# Fitting a helical minibinder to the strands of a phage tail protein

This site on a phage tail protein poses a mixed chemical problem. Its strands expose hydrophobic side chains among polar ones, and the neighboring loops carry a tryptophan and acidic residues. A binder has to cover the greasy surface while compensating any polar groups it takes out of water.

The target sequence: MALKDYVGAIVLEVDGQEAEVVSFSVTSHTGKKPVKTMNRSGRAAGVSRGVESHDLKVTVVIPQDEEEIDWWNMHGGKLTTSPVAGGKRTSYRDCVTIDVGTQYSVDNEARRDLTIFATQKVDE

The starting design, an 81-residue minibinder that docks through helices 1 and 3: SAFMAYVIKLFRGSWETMLRIAEERFAKLKASGKHRKEIERMIKRTKELIKEIDNMDLEEIFEGHKEVSALMSFIMKLEEQ

Backbone model:
Amino acid sequence: MALKDYVGAIVLEVDGQEAEVVSFSVTSHTGKKPVKTMNRSGRAAGVSRGVESHDLKVTVVIPQDEEEIDWWNMHGGKLTTSPVAGGKRTSYRDCVTIDVGTQYSVDNEARRDLTIFATQKVDE
Amino acid sequence: SAFMAYVIKLFRGSWETMLRIAEERFAKLKASGKHRKEIERMIKRTKELIKEIDNMDLEEIFEGHKEVSALMSFIMKLEEQ
Repeated sequence: MALKDYVGAIVLEVDGQEAEVVSFSVTSHTGKKPVKTMNRSGRAAGVSRGVESHDLKVTVVIPQDEEEIDWWNMHGGKLTTSPVAGGKRTSYRDCVTIDVGTQYSVDNEARRDLTIFATQKVDE
Repeated sequence: SAFMAYVIKLFRGSWETMLRIAEERFAKLKASGKHRKEIERMIKRTKELIKEIDNMDLEEIFEGHKEVSALMSFIMKLEEQ
């Protein structure tokens, strides 16, 4: 990576406001086996012979010179990842915050450790 | 189902954590009597939600989560005054 590093441009945004992401990890839950699509409700159960969900662990910087996003009240947030090399962009939508932790450091700006639940993943 | 059991466990933990934090901050909060009564109602509602979560489907859990999150947001905004 001589001049440019695409190891993971990660953007977490709520209503157009972006947070500076320090780290990100995801665990995804998708149905095990296909089932018939004739279930009575037909909605997420049709897509989800197990409901799709994604558990995200995100560390963001607490800004010093602007208003911090209200993480506890985040509903409908969007996290977008860019591939390291030639892969598809992935967007996690309908993000809600499950938990908010705070990291303090004498050497770095304070950070938020977010546990986020998302019900939609889209390749862009 | 195992999926719903996981979801309930995850959100119950979140709601219990927010309730604990909310009660601690509320005890120290300087706010008008109207605002304090409103917070008391939200706290009571959050306790009810925690009690009922085992019987909720995903949509009900998301709606409850909005209510619990609003309690936290409201307290934090009043603290900024």

All structures here are computed models, so every effect on binding is a prediction rather than a measurement. Each variant is built on the best design so far and ranked against it.

## Round 1: V7I

Binder V7, on helix 1, just grazes target F117. What V7I does, basically, is reduce predicted binding. The variant has no reliable pose to inspect, though the extra carbon may crowd a tight space. Valine stays.

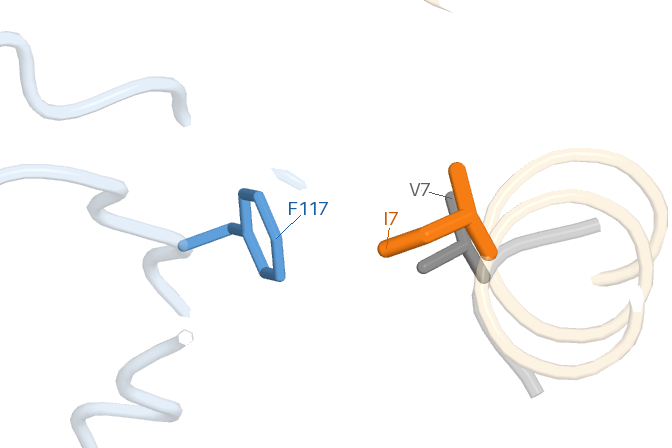
V7I is shown beside target F117, with the old side chain in gray, the new one in orange and the target residue in blue. These views use one predicted model apiece and draw its polar contacts as dashes; the text follows the consensus of the predictions, so the two can differ.

## Round 2: Y6H

Binder Y6, on helix 1, hydrogen-bonds to target D55. If the binder takes on Y6H, its engagement with the target is predicted to be enhanced. Histidine keeps that bond and also rests against target H29, although binder H65 loses contact with target I98. The smaller polar ring probably fits this part of the strands better. Y6H is carried forward.

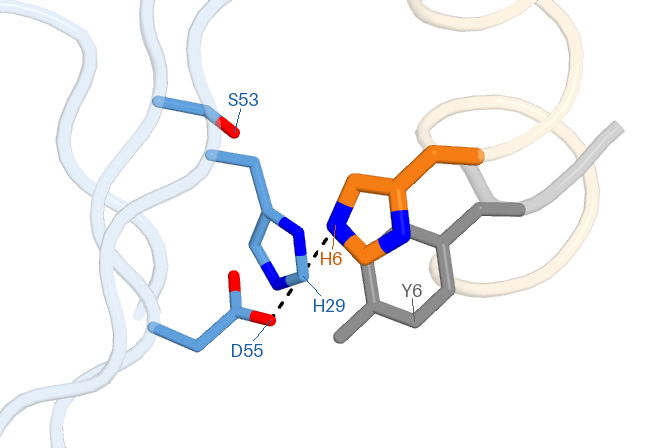
Y6H is shown with target H29, S53 and D55.

## Round 3: H6R

Here H6R is examined, replacing the ring that touches target H29 and bonds to D55. Predicted binding is greatly diminished by it, and no dependable pose emerges. Arginine could in principle pair with aspartate, but it may be too long and flexible for this spot. Histidine stays.

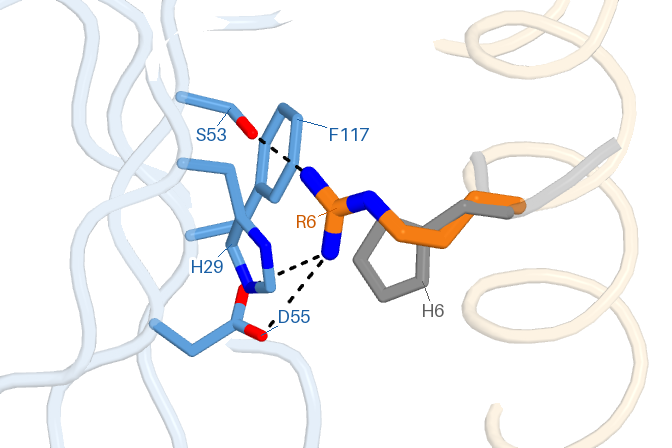
H6R is shown with target H29, S53, D55 and F117.

## Round 4: E80K

Binder E80, at the end of helix 3, has no lasting contact with the target. For the E80K variant, the computed strength of binding grows. Lysine forms a salt bridge with target E67, and elsewhere binder F3 picks up target G31. The charge reversal plausibly turns an acidic loop into a partner. E80K joins the best design so far.

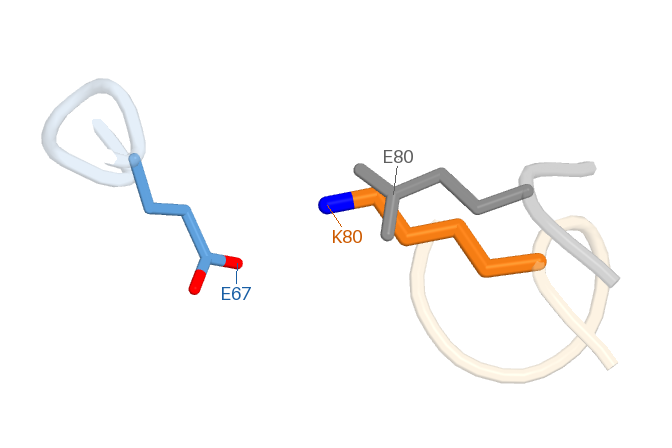
E80K is shown with target E67.

## Round 5: F11N/F62L

Binder F11, on helix 1, lies against target V96, I98 and F117, while binder F62, on helix 3, meets target F117 and T119. Together, F11N/F62L is predicted to weaken binding severely and is set aside. The variant cannot be placed with confidence. A polar asparagine on that hydrophobic patch could be costly, but this round cannot separate the two mutations.

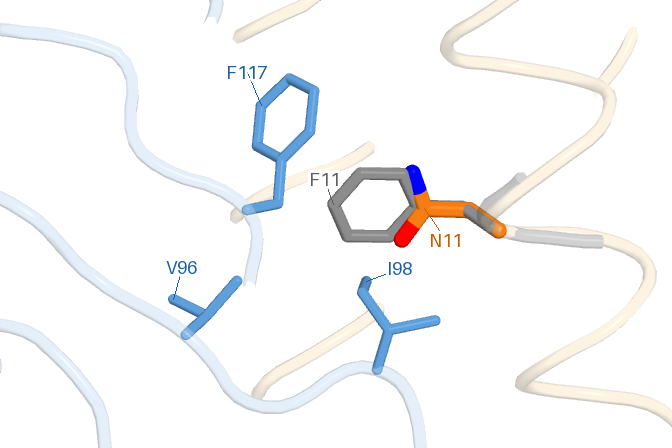
F11N is shown with target V96, I98 and F117, with the variant laid onto the earlier design's pose.

## Round 6: V7W

In the best design so far, binder V7 sits against target F117. If you make V7W, predicted binding goes down sharply, and the docking becomes uncertain. Isoleucine hurts and the much larger tryptophan hurts more, which suggests a size limit. Valine is retained.

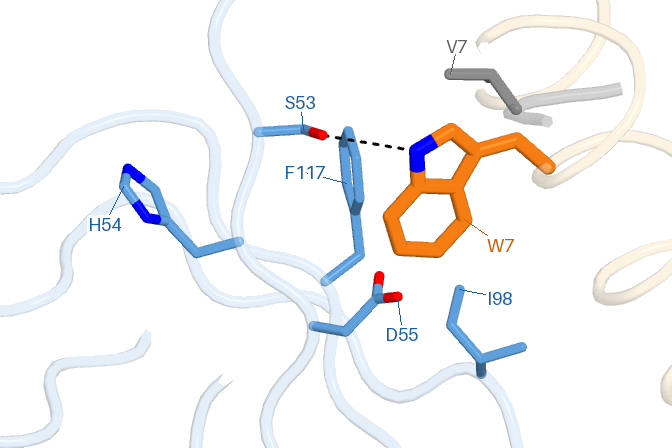
V7W is shown with target S53, H54, D55, I98 and F117.

## Round 7: F3Y

Binder F3, near the start of helix 1, spreads over target H29, G31, V51, E52 and S53. F3Y basically leaves predicted binding as it was. Tyrosine lies along target G50 through S53 and hydrogen-bonds to the backbone of G50 and E52. Those bonds may only repay the cost of taking polar groups out of water. Phenylalanine stays.

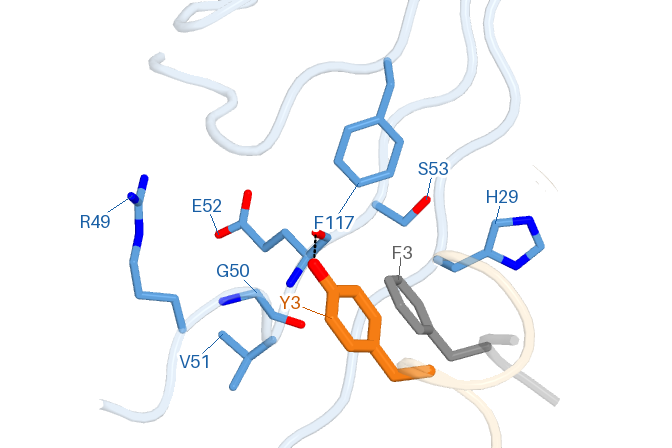
F3Y is shown with target H29, R49, G50, V51, E52, S53 and F117.

## Round 8: F62L/M72L

On helix 3, binder F62 contacts target F117 and T119, and binder M72 leans on target W72. With F62L/M72L, the binder's engagement is expected to be enhanced. Binder L62 keeps only target F117, binder L72 still meets the tryptophan, and binder L58 now reaches F117 too. The helix may settle more comfortably, though neither mutation can take the credit from this comparison alone. Both are carried forward.

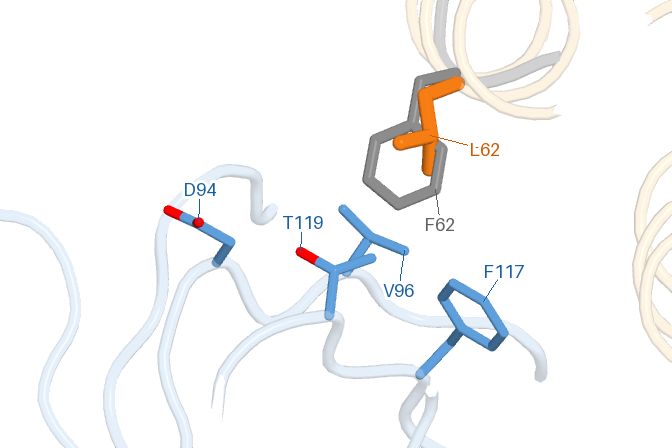
F62L is shown with target D94, V96, F117 and T119.

## Round 9: M18V

Here M18V is examined, at a helix 1 position that also rests on target W72. Modeled binding is diminished by it. Valine still touches the tryptophan, so the contacts alone do not explain the loss. A short, branched side chain may cover the ring less well, and valine is generally less at home in a helix. Methionine stays.

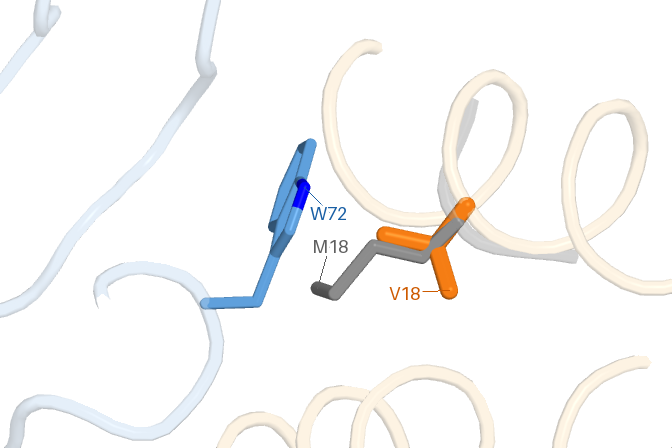
M18V is shown with target W72.

## Round 10: L62F

Binder L62 contacts target F117, and L62F restores the original ring. For this variant, the predicted strength of binding shrinks. Phenylalanine regains target T119, but binder L58 loses F117. This isolates a benefit of leucine, which perhaps leaves room for L58 to share the target's ring. L62 is kept.

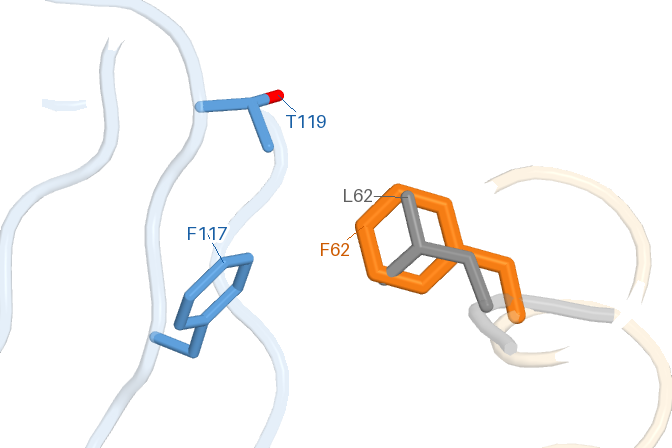
L62F is shown with target F117 and T119.

## Round 11: L72M

Binder L72 lies on target W72. The reversion L72M is predicted to leave binding essentially unchanged. Methionine holds the same contact, binder M76 joins it on the tryptophan, and binder D57 gains a salt bridge with target K36, all without clear benefit. The gain in round 8 therefore seems to come mainly from F62L. L72 remains.

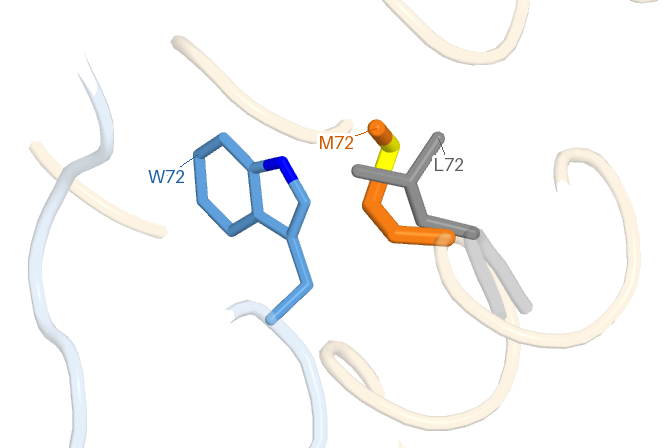
L72M is shown with target W72.

## Round 12: L62A

L62A trims the binder leucine on target F117 to a methyl group. If you make this mutation, computed binding falls steeply, with no trustworthy pose. Alanine is probably too short to reach the ring, whereas phenylalanine seems bulkier than ideal. Leucine, between them in size, stays.

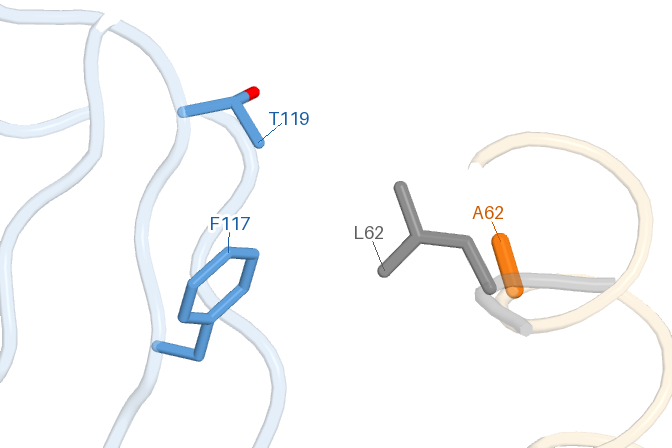
L62A is shown with target F117 and T119.

## Round 13: F11L/I21V

Binder F11 covers target V96, I98 and F117, while binder I21, farther along helix 1, only brushes target W72. What F11L/I21V does is greatly reduce predicted binding, so neither mutation is kept. The pose is unresolved. Both variants that replace F11 fare badly, which suggests its broad ring matters, but neither changes it alone and I21V may contribute here.

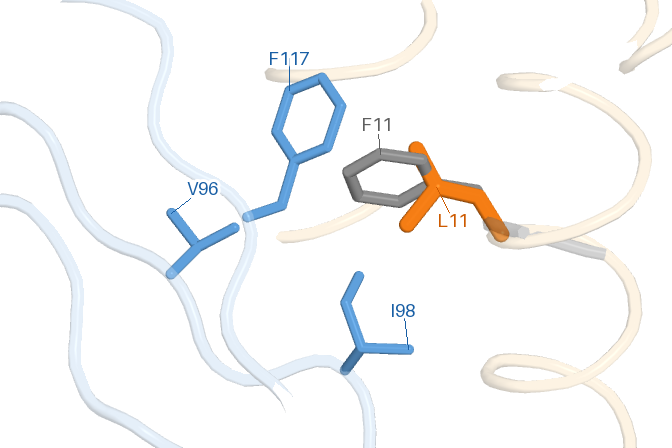
F11L is shown with target V96, I98 and F117, with the variant superimposed on the earlier design's pose.

## Round 14: H6T

Binder H6 spans target H29 and D55. If the binder takes on H6T, its engagement is predicted to be badly impaired. No convincing pose is found, but threonine may be too short to reach D55. Since histidine and tyrosine both appear better tolerated than arginine or threonine, the position seems to suit a hydrogen-bonding ring. H6 is retained.

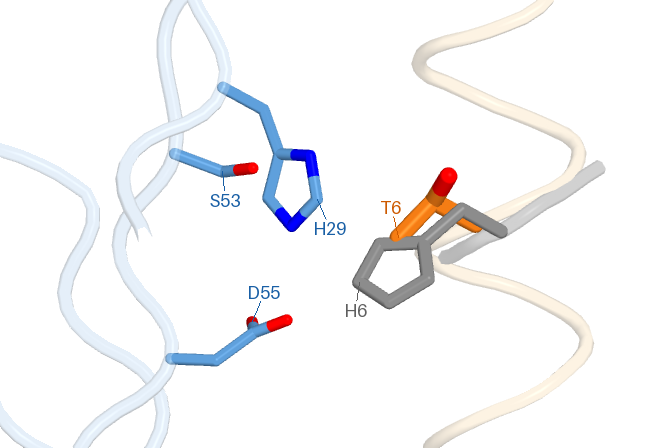
H6T is shown with target H29, S53 and D55.

## Round 15: A70E

Here A70E is examined, where binder helix 3 makes glancing contact with target N73. Predicted binding is essentially unaffected. Glutamate likewise only skims N73 and probably remains mostly in water, where its charge costs and earns little. Alanine stays.

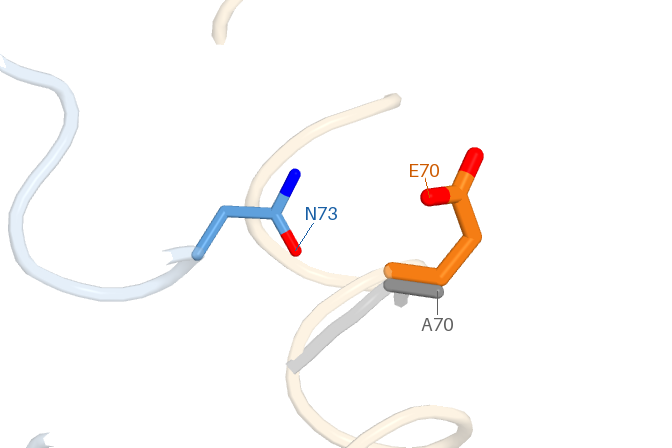
A70E is shown with target N73.

## Round 16: F3L

Binder F3 covers target H29, G31 and V51 through S53. For the F3L variant, the modeled strength of binding persists. Leucine touches target H29, T30 and V51, and binder M4 gains V51, perhaps making up for the missing ring. Binder H6 loses its contact with target H29, so that contact may not be the whole reason for the gain in round 2. F3 is kept.

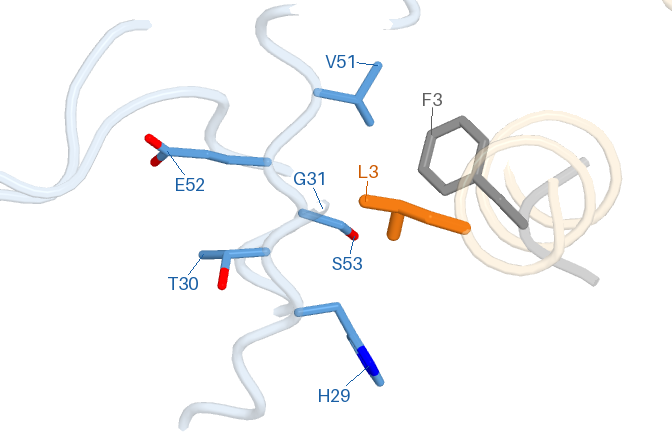
F3L is shown with target H29, T30, G31, V51, E52 and S53.

## Round 17: F3N

F3N puts a small amide in place of the same binder ring over target H29, G31 and V51 through S53. It is predicted to leave binding about the same. Asparagine hydrogen-bonds to the backbone of target V51; again binder M4 gains V51 and binder H6 loses target H29. This end of the helix apparently adapts to quite different side chains. F3 stays.

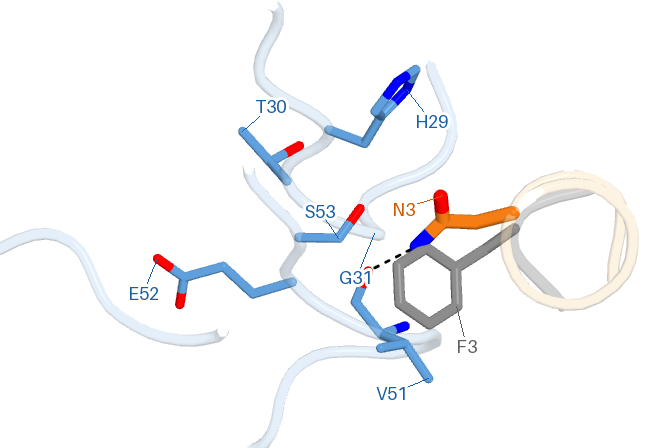
F3N is shown with target H29, T30, G31, V51, E52 and S53.

## The best design and what the target wants

The best design overall is the one from round 8. It carries Y6H/F62L/M72L/E80K, has a confidently modeled interface and is predicted to bind far better than the start.

Its sequence: SAFMAHVIKLFRGSWETMLRIAEERFAKLKASGKHRKEIERMIKRTKELIKEIDNMDLEEILEGHKEVSALLSFIMKLEKQ

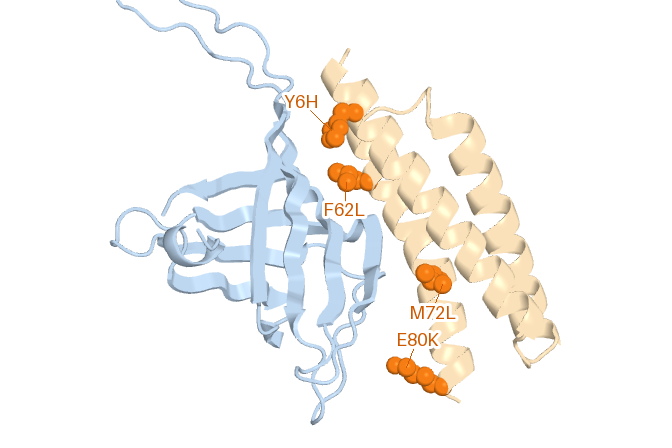
The final complex is shown with the target in pale blue, the binder in pale orange and the side chains that differ from the start as orange spheres.

The predictions favor a closely fitted hydrophobic center over target V96, I98 and F117, supplied by binder V7, L10, F11, L58 and L62. Size matters here: valine outranks the larger residues tried at position 7, and leucine outranks both phenylalanine and alanine at 62. Keeping F11 looks prudent, although the evidence comes from paired mutations.

Around that center, they favor histidine at binder position 6 facing target D55, methionine at 18 against target W72, and lysine at 80 opposite target E67. Binder S14, H65 and S69 hydrogen-bond to the target backbone, and binder S73 to target D70, but their contributions are untested. There is more freedom at binder position 3, which accepts aromatic, aliphatic or amide side chains, at 70, which takes alanine or glutamate, and at 72, which takes leucine or methionine.

The predictions argue against adding bulk at binder position 7, putting arginine or threonine at 6, shortening 18 to valine, or stripping away the hydrophobic cover on target F117.